Engineer: The target is a transcriptional repressor, possibly a single domain of it, and the binder is a 63-residue minibinder.

Target sequence: MTNSNSNTTRPNLLALLEDHGLRITAPRQKIVDYIHGAAEGFTAEKMADDLSNVSRATVFRTLKILLEANVICRLSMPGGNPRYSLSRVDHHHHTVCISCGRVGEFRASTIERLLKGIESDIPGAIVGHNIEFYIKCDACV

Starting binder sequence: RTEFELFNEAWDIFKEEAPELSLDEIENYAYYLAEELYDNGLAGISDEELFRRAMEIIREIRQ

Backbone model:
């Protein structure tokens, strides 16, 4: 049980914001909380609309910093607006519904074993990966 | 283009073309340009026109 702190993701995001010169404020804590609660992913505009007590500029600047630091991921949708999701681990397996934009997260031991099997073919040490499937979710099939 | 994407692109232009501006100033100018474009239905302008509008603002700052 050496990774109990991995269940509290807020300190990583807040510390990263401080490292980029942003003071920890109540508005920025609300943004971090929103990200943790958005398991389906989010758009920046919906976050700004939902957090009516946080200015849109504060939302956008905070998200830009998190995105540039790779602590949130941009998920491209064919023909649609991008969505964003929290990058809580050094590898990400996502689904994105091409109909409704819902983002899912998944883990598959078969994929992890496959990736482990190719390590010797990759020069250097693998520090993370991203795998993304474009799907129609159960509500849209 | 979304409003957030306009903000990001404008921010990058101000950062690169007017490095003398503070980060707070860049944020303010990028936000106002992005909001003005988005609210007036101009989210679809070309990258060249966005650059041109940002440079207009920079030139007025430098006067």
């Amino acid at each position: 049980m050496t990774n109990s702190n991995s269940n509290t993701t807020r300190p990583n995001l807040l510390a990263l914001l401080e490292d980029h010169g942003l003071r920890i404020t109540a508005p920025r804590q609300k943004i971090v909380d929103y990200i943790h609660g958005a398991a389906e992913g989010f758009t920046a505009e919906k976050m700004a609309d939902d957090l009516s007590n946080v200015s849109r500029a504060t939302v956008f600047r905070t998200l830009k910093i998190l995105l540039e630091a790779n602590v949130i991921c941009r998920l491209s949708m064919p023909g649609g607006n991008p969505r964003y999701s929290l990058s809580r681990v050094d590898h990400h397996h996502h689904t994105v519904c091409i109909s409704c934009g819902r983002v899912g997260e998944f883990r598959a031991s078969t994929i992890e074993r496959l990736l482990k099997g190719i390590e010797s073919d990759i020069p250097g040490a693998i520090v993370g990966h991203n795998i993304e499937f474009y799907i129609k979710c159960d509500a849209c099939v | 283009r979304t409003e957030f994407e306009l903000f990001n692109e404008a921010w990058d232009i101000f950062k690169e073309e007017a490095p003398e501006l503070s980060l707070d100033e860049i944020e303010n100018y990028a936000y106002y340009l992005a909001e003005e474009l988005y609210d007036n239905g101009l989210a679809g302008i070309s990258d060249e026109e966005l650059f041109r509008r940002a440079m207009e603002i920079i030139r007025e700052i430098r006067q």

Analyst: The structures and outcomes discussed here are all computed; each verdict comes from a predicted interface, not from a measured affinity.

Engineer: Evaluate the effect of L23D plus E27D, both on the binder's helix 2, on its affinity for the target.

Analyst: Predicted affinity increases, so both substitutions carry forward into the running best. At the start, L23 makes only marginal contact with target R61, while E27 packs against R61 and forms a salt bridge with it. D23 adds a salt bridge to R61, and D27 keeps both of E27's contacts despite being shorter. A second acid facing a positively charged arginine probably helps, though the pair was tested together.

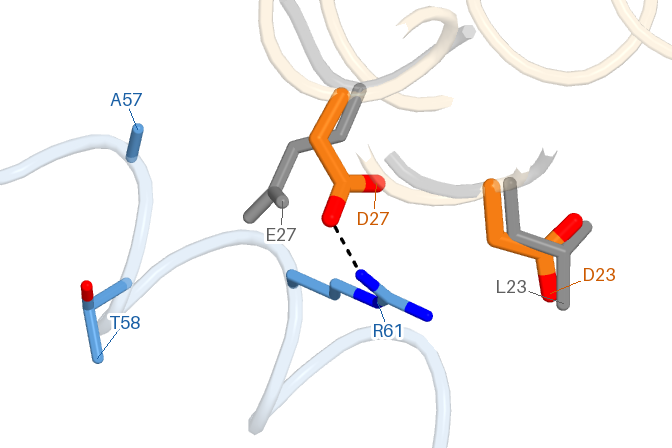
Close-up of L23D and E27D near target A57, T58 and R61, with old side chains gray, new ones orange and the target's residues blue. In every panel, a dashed line is a polar contact in that particular model; the text goes by what most predictions agree on, which may be fewer bonds.

Engineer: True or false: relative to the running best, E5P, near the start of helix 1, would favor binding to the target.

Analyst: False; it is predicted to disfavor binding, and by a large margin. The running best stays as it is. E5 forms a salt bridge with target R74. With P5, the model no longer places the binder reliably, so there are no new contacts to read. The likely reason is that proline has no charge to offer R74.

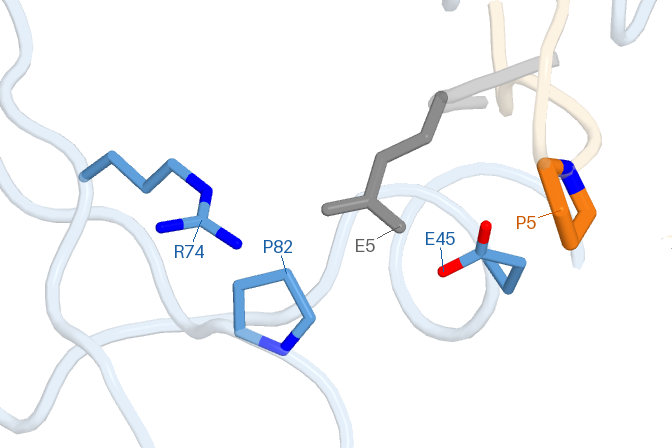
Close-up of E5P, laid onto the earlier design's pose, with target E45, R74 and P82.

Engineer: Estimate whether D23E with Y31R, both on helix 2, improves, impairs or maintains binding.

Analyst: It likely impairs binding, so D23 and Y31 stay. D23's salt bridge with target R61 has no steady replacement from E23. Y31 packs against target R56, A57 and F60, whereas R31 makes only faint contact with R56 and A57. F4 gains packing on target L67, but that doesn't rescue the prediction. Placing a positive side chain beside R56 is probably unfavorable, though the two substitutions can't be separated here.

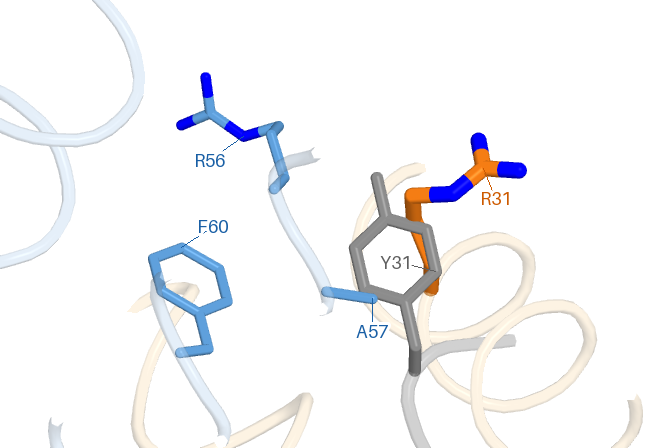
Close-up of Y31R with target R56, A57 and F60.

Engineer: Excuse the basic question, but what does T2I together with F7I do to affinity? T2 is in the loop before helix 1, and F7 is on that helix.

Analyst: It reduces predicted affinity sharply, and neither substitution is kept. T2 hydrogen-bonds to target E45 and packs on N81 and P82; F7 packs on F60 and R61. The variant yields no dependable binding arrangement, so its own contacts can't be judged. Isoleucine lacks threonine's hydroxyl and phenylalanine's ring, and either loss could matter.

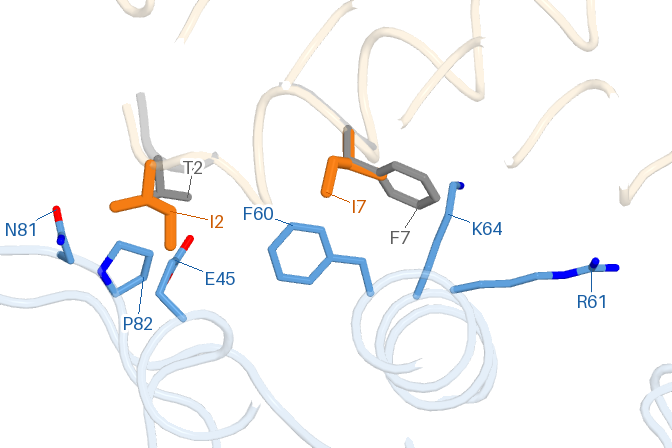
Close-up of T2I and F7I, laid onto the earlier design's pose, with target E45, F60, R61, K64, N81 and P82.

Engineer: Could F7V with Y31L, one on helix 1 and one on helix 2, give the binder a tighter hold on the target?

Analyst: No, the prediction is a looser hold, and the running best is unchanged. V7 still packs on target F60 but loses F7's contact with R61. L31 keeps Y31's packing on R56, A57 and F60. Both substitutions remove an aromatic ring, which probably weakens the contact surface, but the variant doesn't show which one costs more.

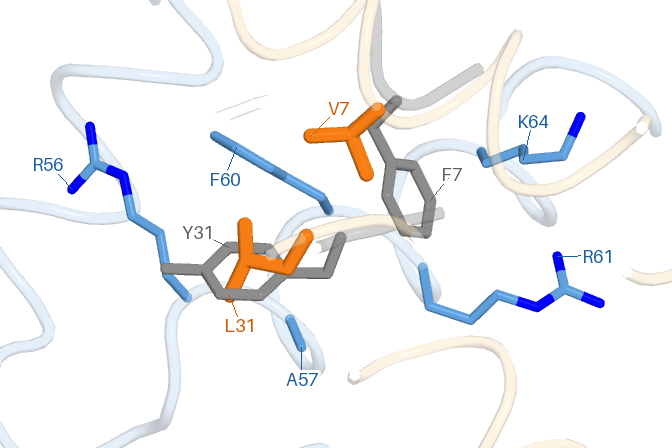
Close-up of F7V and Y31L with target R56, A57, F60, R61 and K64.

Engineer: Gain, loss or no change from E3D plus E5K, both early in helix 1?

Analyst: A large predicted loss, so both glutamates remain. E3's backbone hydrogen-bonds to target E45, while its side chain forms a salt bridge with R56 and packs on F60. E5 pairs with R74. The changed binder has no trustworthy modelled placement. K5 would bring a positive charge toward positive R74, a plausible cause of trouble, but E3D's share is unknown.

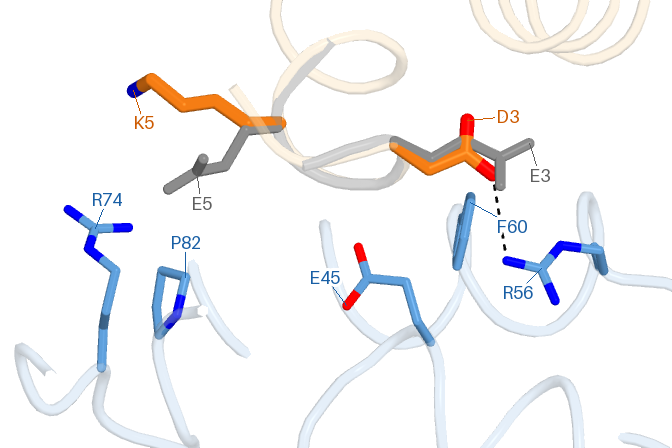
Close-up of E3D and E5K with target E45, R56, F60, R74 and P82.

Engineer: Evaluate the effect of E5Q on helix 1 and D27A on helix 2, made together, on affinity.

Analyst: Predicted affinity decreases, and the running best keeps E5 and D27. Q5 packs on target P82 but has no salt bridge with R74. A27 retains only slight contact with R61, where D27 had both packing and a salt bridge. Each substitution removes a negative charge facing an arginine, which likely explains the decline, though not how it divides between them.

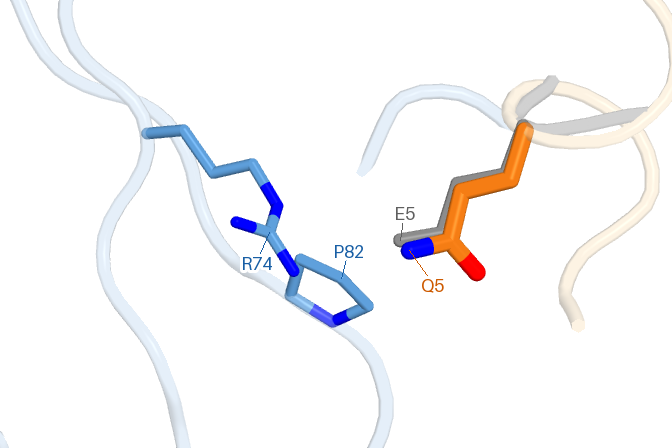
Close-up of E5Q with target R74 and P82.

Engineer: True or false: relative to the running best, D39E on helix 2 with L50F on helix 3 would favor binding to the target.

Analyst: True, by prediction, and both substitutions join the running best. Neither position has a steady target contact before or after the change. The contacts therefore don't explain the improvement, and nothing here says which substitution is responsible.

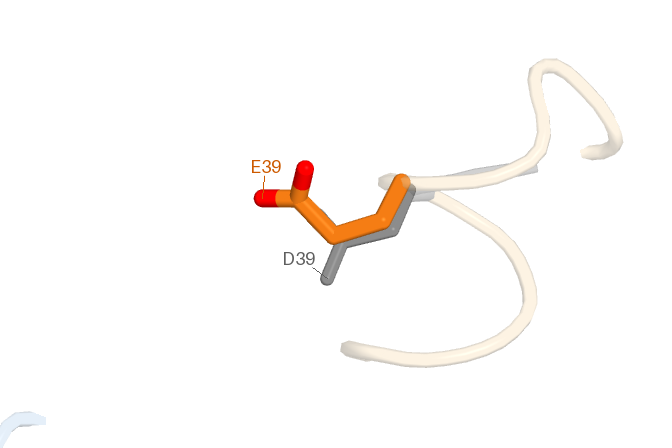
Close-up of D39E, with no target residue close enough to be drawn.

Engineer: Estimate whether E3L, at the start of helix 1, improves, impairs or maintains binding.

Analyst: It likely improves binding, and L3 is carried forward. E3's salt bridge with target R56 disappears, but L3 keeps the backbone hydrogen bond to E45 and the packing on F60. Elsewhere, the binder's Y31 gains a hydrogen bond to R56. An oily side chain probably suits F60 better than a charged one. Because this substitution is made alone, the predicted gain belongs to it.

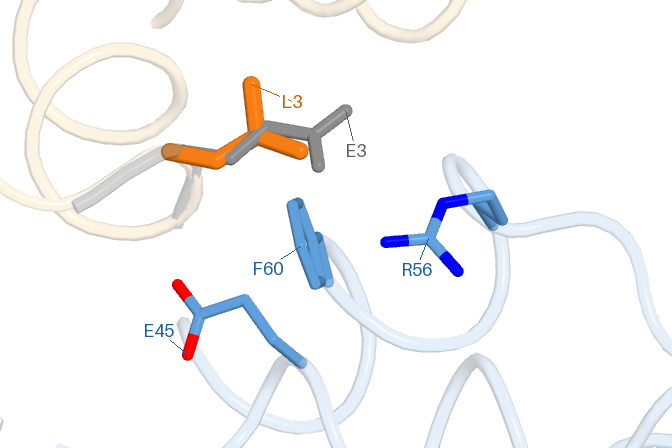
Close-up of E3L with target E45, R56 and F60.

Engineer: What does Y31H on helix 2 do to affinity for the target, basic as that question is?

Analyst: It lowers predicted affinity by a wide margin, so Y31 stays. Y31 hydrogen-bonds to target R56 and packs on R56, A57 and F60. H31 keeps the packing on R56 and A57 but loses the hydrogen bond and the contact with F60. L3 now packs on R56, without making up the difference. Histidine's smaller ring probably covers less of this patch, and here no second substitution clouds the result.

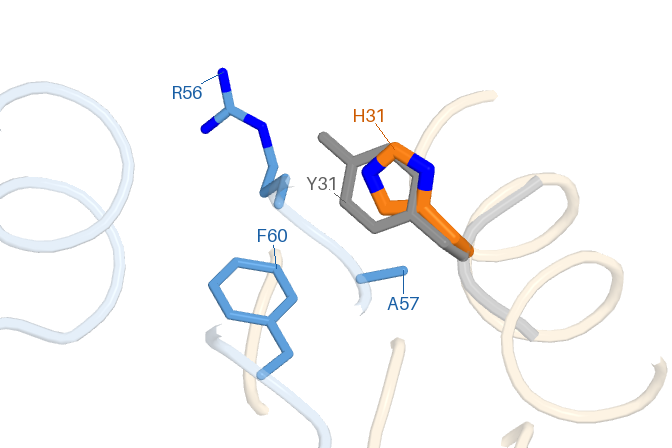
Close-up of Y31H with target R56, A57 and F60.

Engineer: Could T2P in the leading loop, with E5D on helix 1, give the binder a tighter hold?

Analyst: No, the hold is predicted to stay similar, and neither substitution is adopted. P2 still packs on target P82 but loses T2's hydrogen bond to E45 and its packing on N81. D5 preserves the salt bridge with R74. Keeping the negative charge at position 5 probably helps the design hold steady, and T2's lost contacts appear dispensable in this pairing.

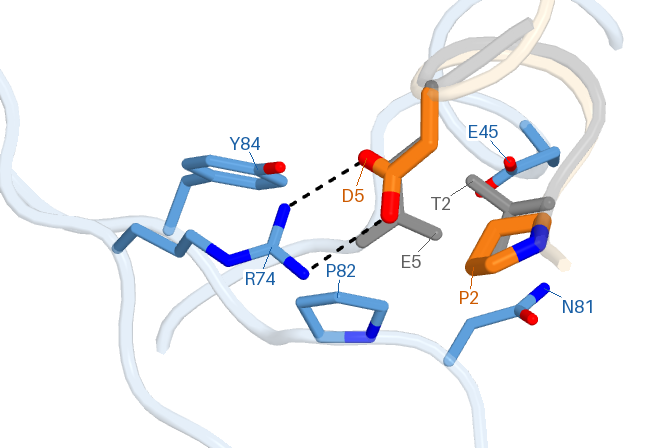
Close-up of T2P and E5D with target E45, R74, N81, P82 and Y84.

Engineer: Gain, loss or no change from L3I and F7L together on helix 1?

Analyst: A steep predicted loss; L3 and F7 remain. L3 packs on target F60 while its backbone hydrogen-bonds to E45, and F7 packs on F60 and R61. The model can't settle on a binding arrangement for the variant. I3 is still oily, so the missing ring at position 7 is the likelier suspect, but the variant doesn't isolate it.

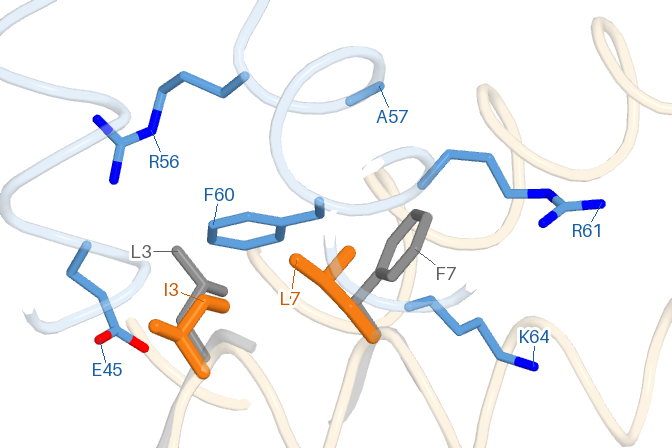
Close-up of L3I and F7L, laid onto the earlier design's pose, with target E45, R56, A57, F60, R61 and K64.

Engineer: Evaluate the effect of F4V on helix 1 with Y31Q on helix 2 on the binder's affinity.

Analyst: Predicted affinity decreases greatly, so both aromatics stay. F4 has the widest reach in the interface, packing on target A44, F60, L63, K64 and Y84, with a backbone hydrogen bond to E45. Y31 contacts R56, A57 and F60. Neither replacement has a reliable modelled position. V4 is smaller and Q31 has no ring, so lost aromatic packing is a reasonable inference for the pair.

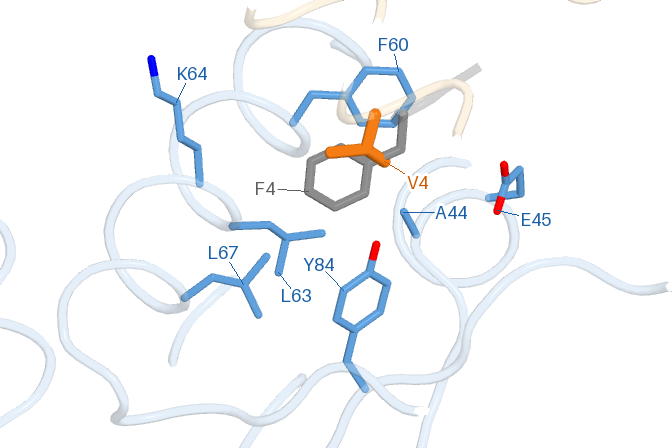
Close-up of F4V with target A44, E45, F60, L63, K64, L67 and Y84.

Engineer: True or false: relative to the running best, F4M with F7I, both on helix 1, would favor binding.

Analyst: False; binding is predicted to be strongly disfavored, and the running best stands. F4's broad packing and F7's contacts with target F60 and R61 are both put at risk, and the resulting complex can't be placed with confidence. M4 and I7 are oily but not aromatic, which suggests that greasiness alone isn't enough, though the blame can't be divided.

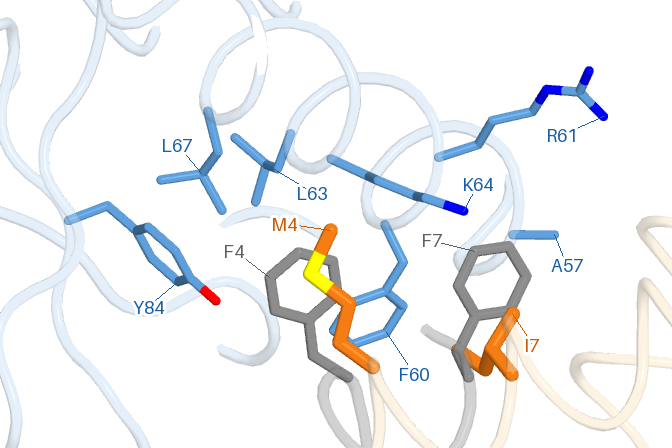
Close-up of F4M and F7I with target A57, F60, R61, L63, K64, L67 and Y84.

Engineer: Estimate whether F7Y on helix 1 with N28P on helix 2 improves, impairs or maintains binding.

Analyst: It likely impairs binding severely, and neither substitution is retained. Y7 keeps F7's packing on target F60 and R61. N28 has only a slight contact with A57, and P28 has no steady one. These small contact changes don't account for so large a drop. Proline within a helix can disturb its backbone, a possible cause, but F7Y isn't cleared either.

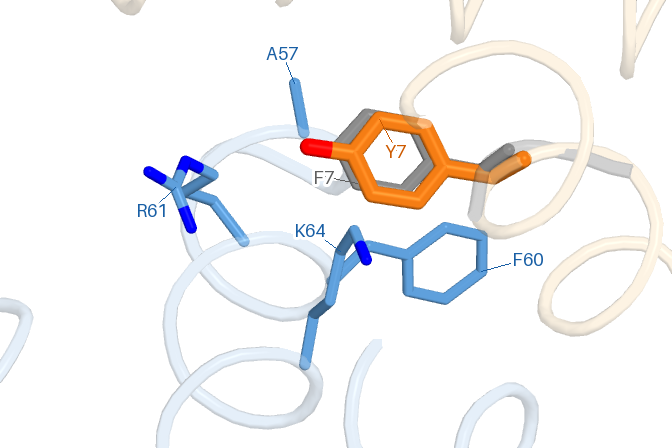
Close-up of F7Y with target A57, F60, R61 and K64.

Engineer: At the risk of another basic question, what does F4W plus N8E, both on helix 1, do to affinity?

Analyst: It cuts predicted affinity heavily, so F4 and N8 are kept. F4 packs across target A44, F60, L63, K64 and Y84, and N8 packs on K64. The variant has no credible modelled pose. E8 would carry a charge opposite to K64's, so the larger W4 may be the problem, failing to fit where F4 does. That remains a guess, since the two were changed together.

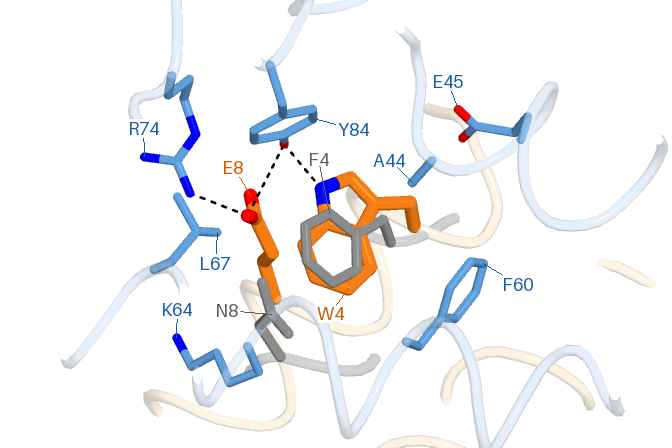
Close-up of F4W and N8E with target A44, E45, F60, K64, L67, R74 and Y84.

Engineer: Could N8M, on helix 1, give the binder a tighter hold on the target?

Analyst: No, the predicted hold stays similar, and N8 remains. M8 keeps the packing on target K64 and adds packing on L67. The extra oily contact evidently brings no discernible predicted benefit, so this position looks tolerant of a longer, nonpolar side chain.

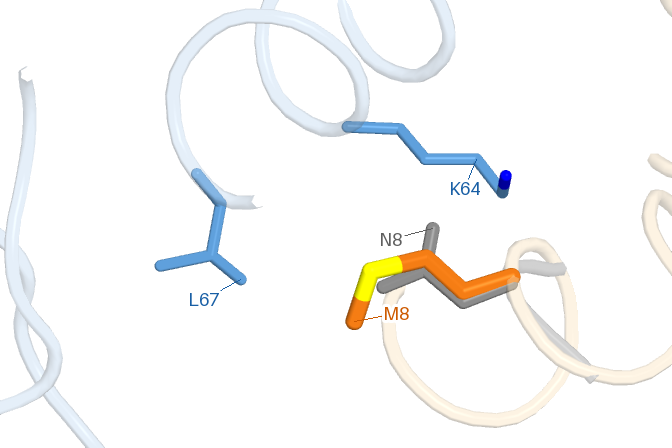
Close-up of N8M with target K64 and L67.

Engineer: Which design is best overall, and what separates it from the start?

Analyst: The best is the running best as it now stands, carrying L23D, E27D, D39E, L50F and E3L. It is predicted to be far better than the starting design, with a confidently modelled interface.

Final binder sequence: RTLFELFNEAWDIFKEEAPELSDDEIDNYAYYLAEELYENGLAGISDEEFFRRAMEIIREIRQ

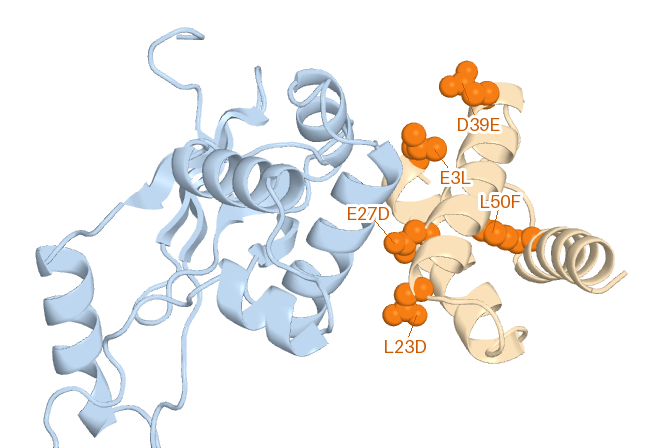
The whole final complex, with the target pale blue, the binder pale orange, and the side chains that differ from the start as orange spheres.

Engineer: What does this target want from a binder?

Analyst: The predictions favor an oily, aromatic face on helix 1, supported by helix 2. F4 sits at its center, and every replacement tried there (V, M and W) accompanies a large predicted loss, always alongside another substitution. F7 also looks best left as phenylalanine, with the same caveat. L3 suits target F60 better than glutamate does. On helix 2, Y31 is the clearest case: Y31H alone is costly, and R, L and Q all appear in losing pairs.

Around that face, the predictions favor acids opposite the target's arginines. Position 5 needs a negative charge for R74: D is tolerated alongside T2P, P alone fails badly, and Q and K appear in losing pairs. Aspartates at 23 and 27 suit R61, though their separate contributions are unresolved.

Positions 2 and 8 seem more forgiving, since T2P with E5D and N8M alone both leave the prediction about level. What to avoid is losing the charge at position 5, swapping out the aromatics at 4, 7 and 31, and, more tentatively, putting proline inside helix 2. The benefit of D39E with L50F remains real only as a prediction, without a contact to explain it.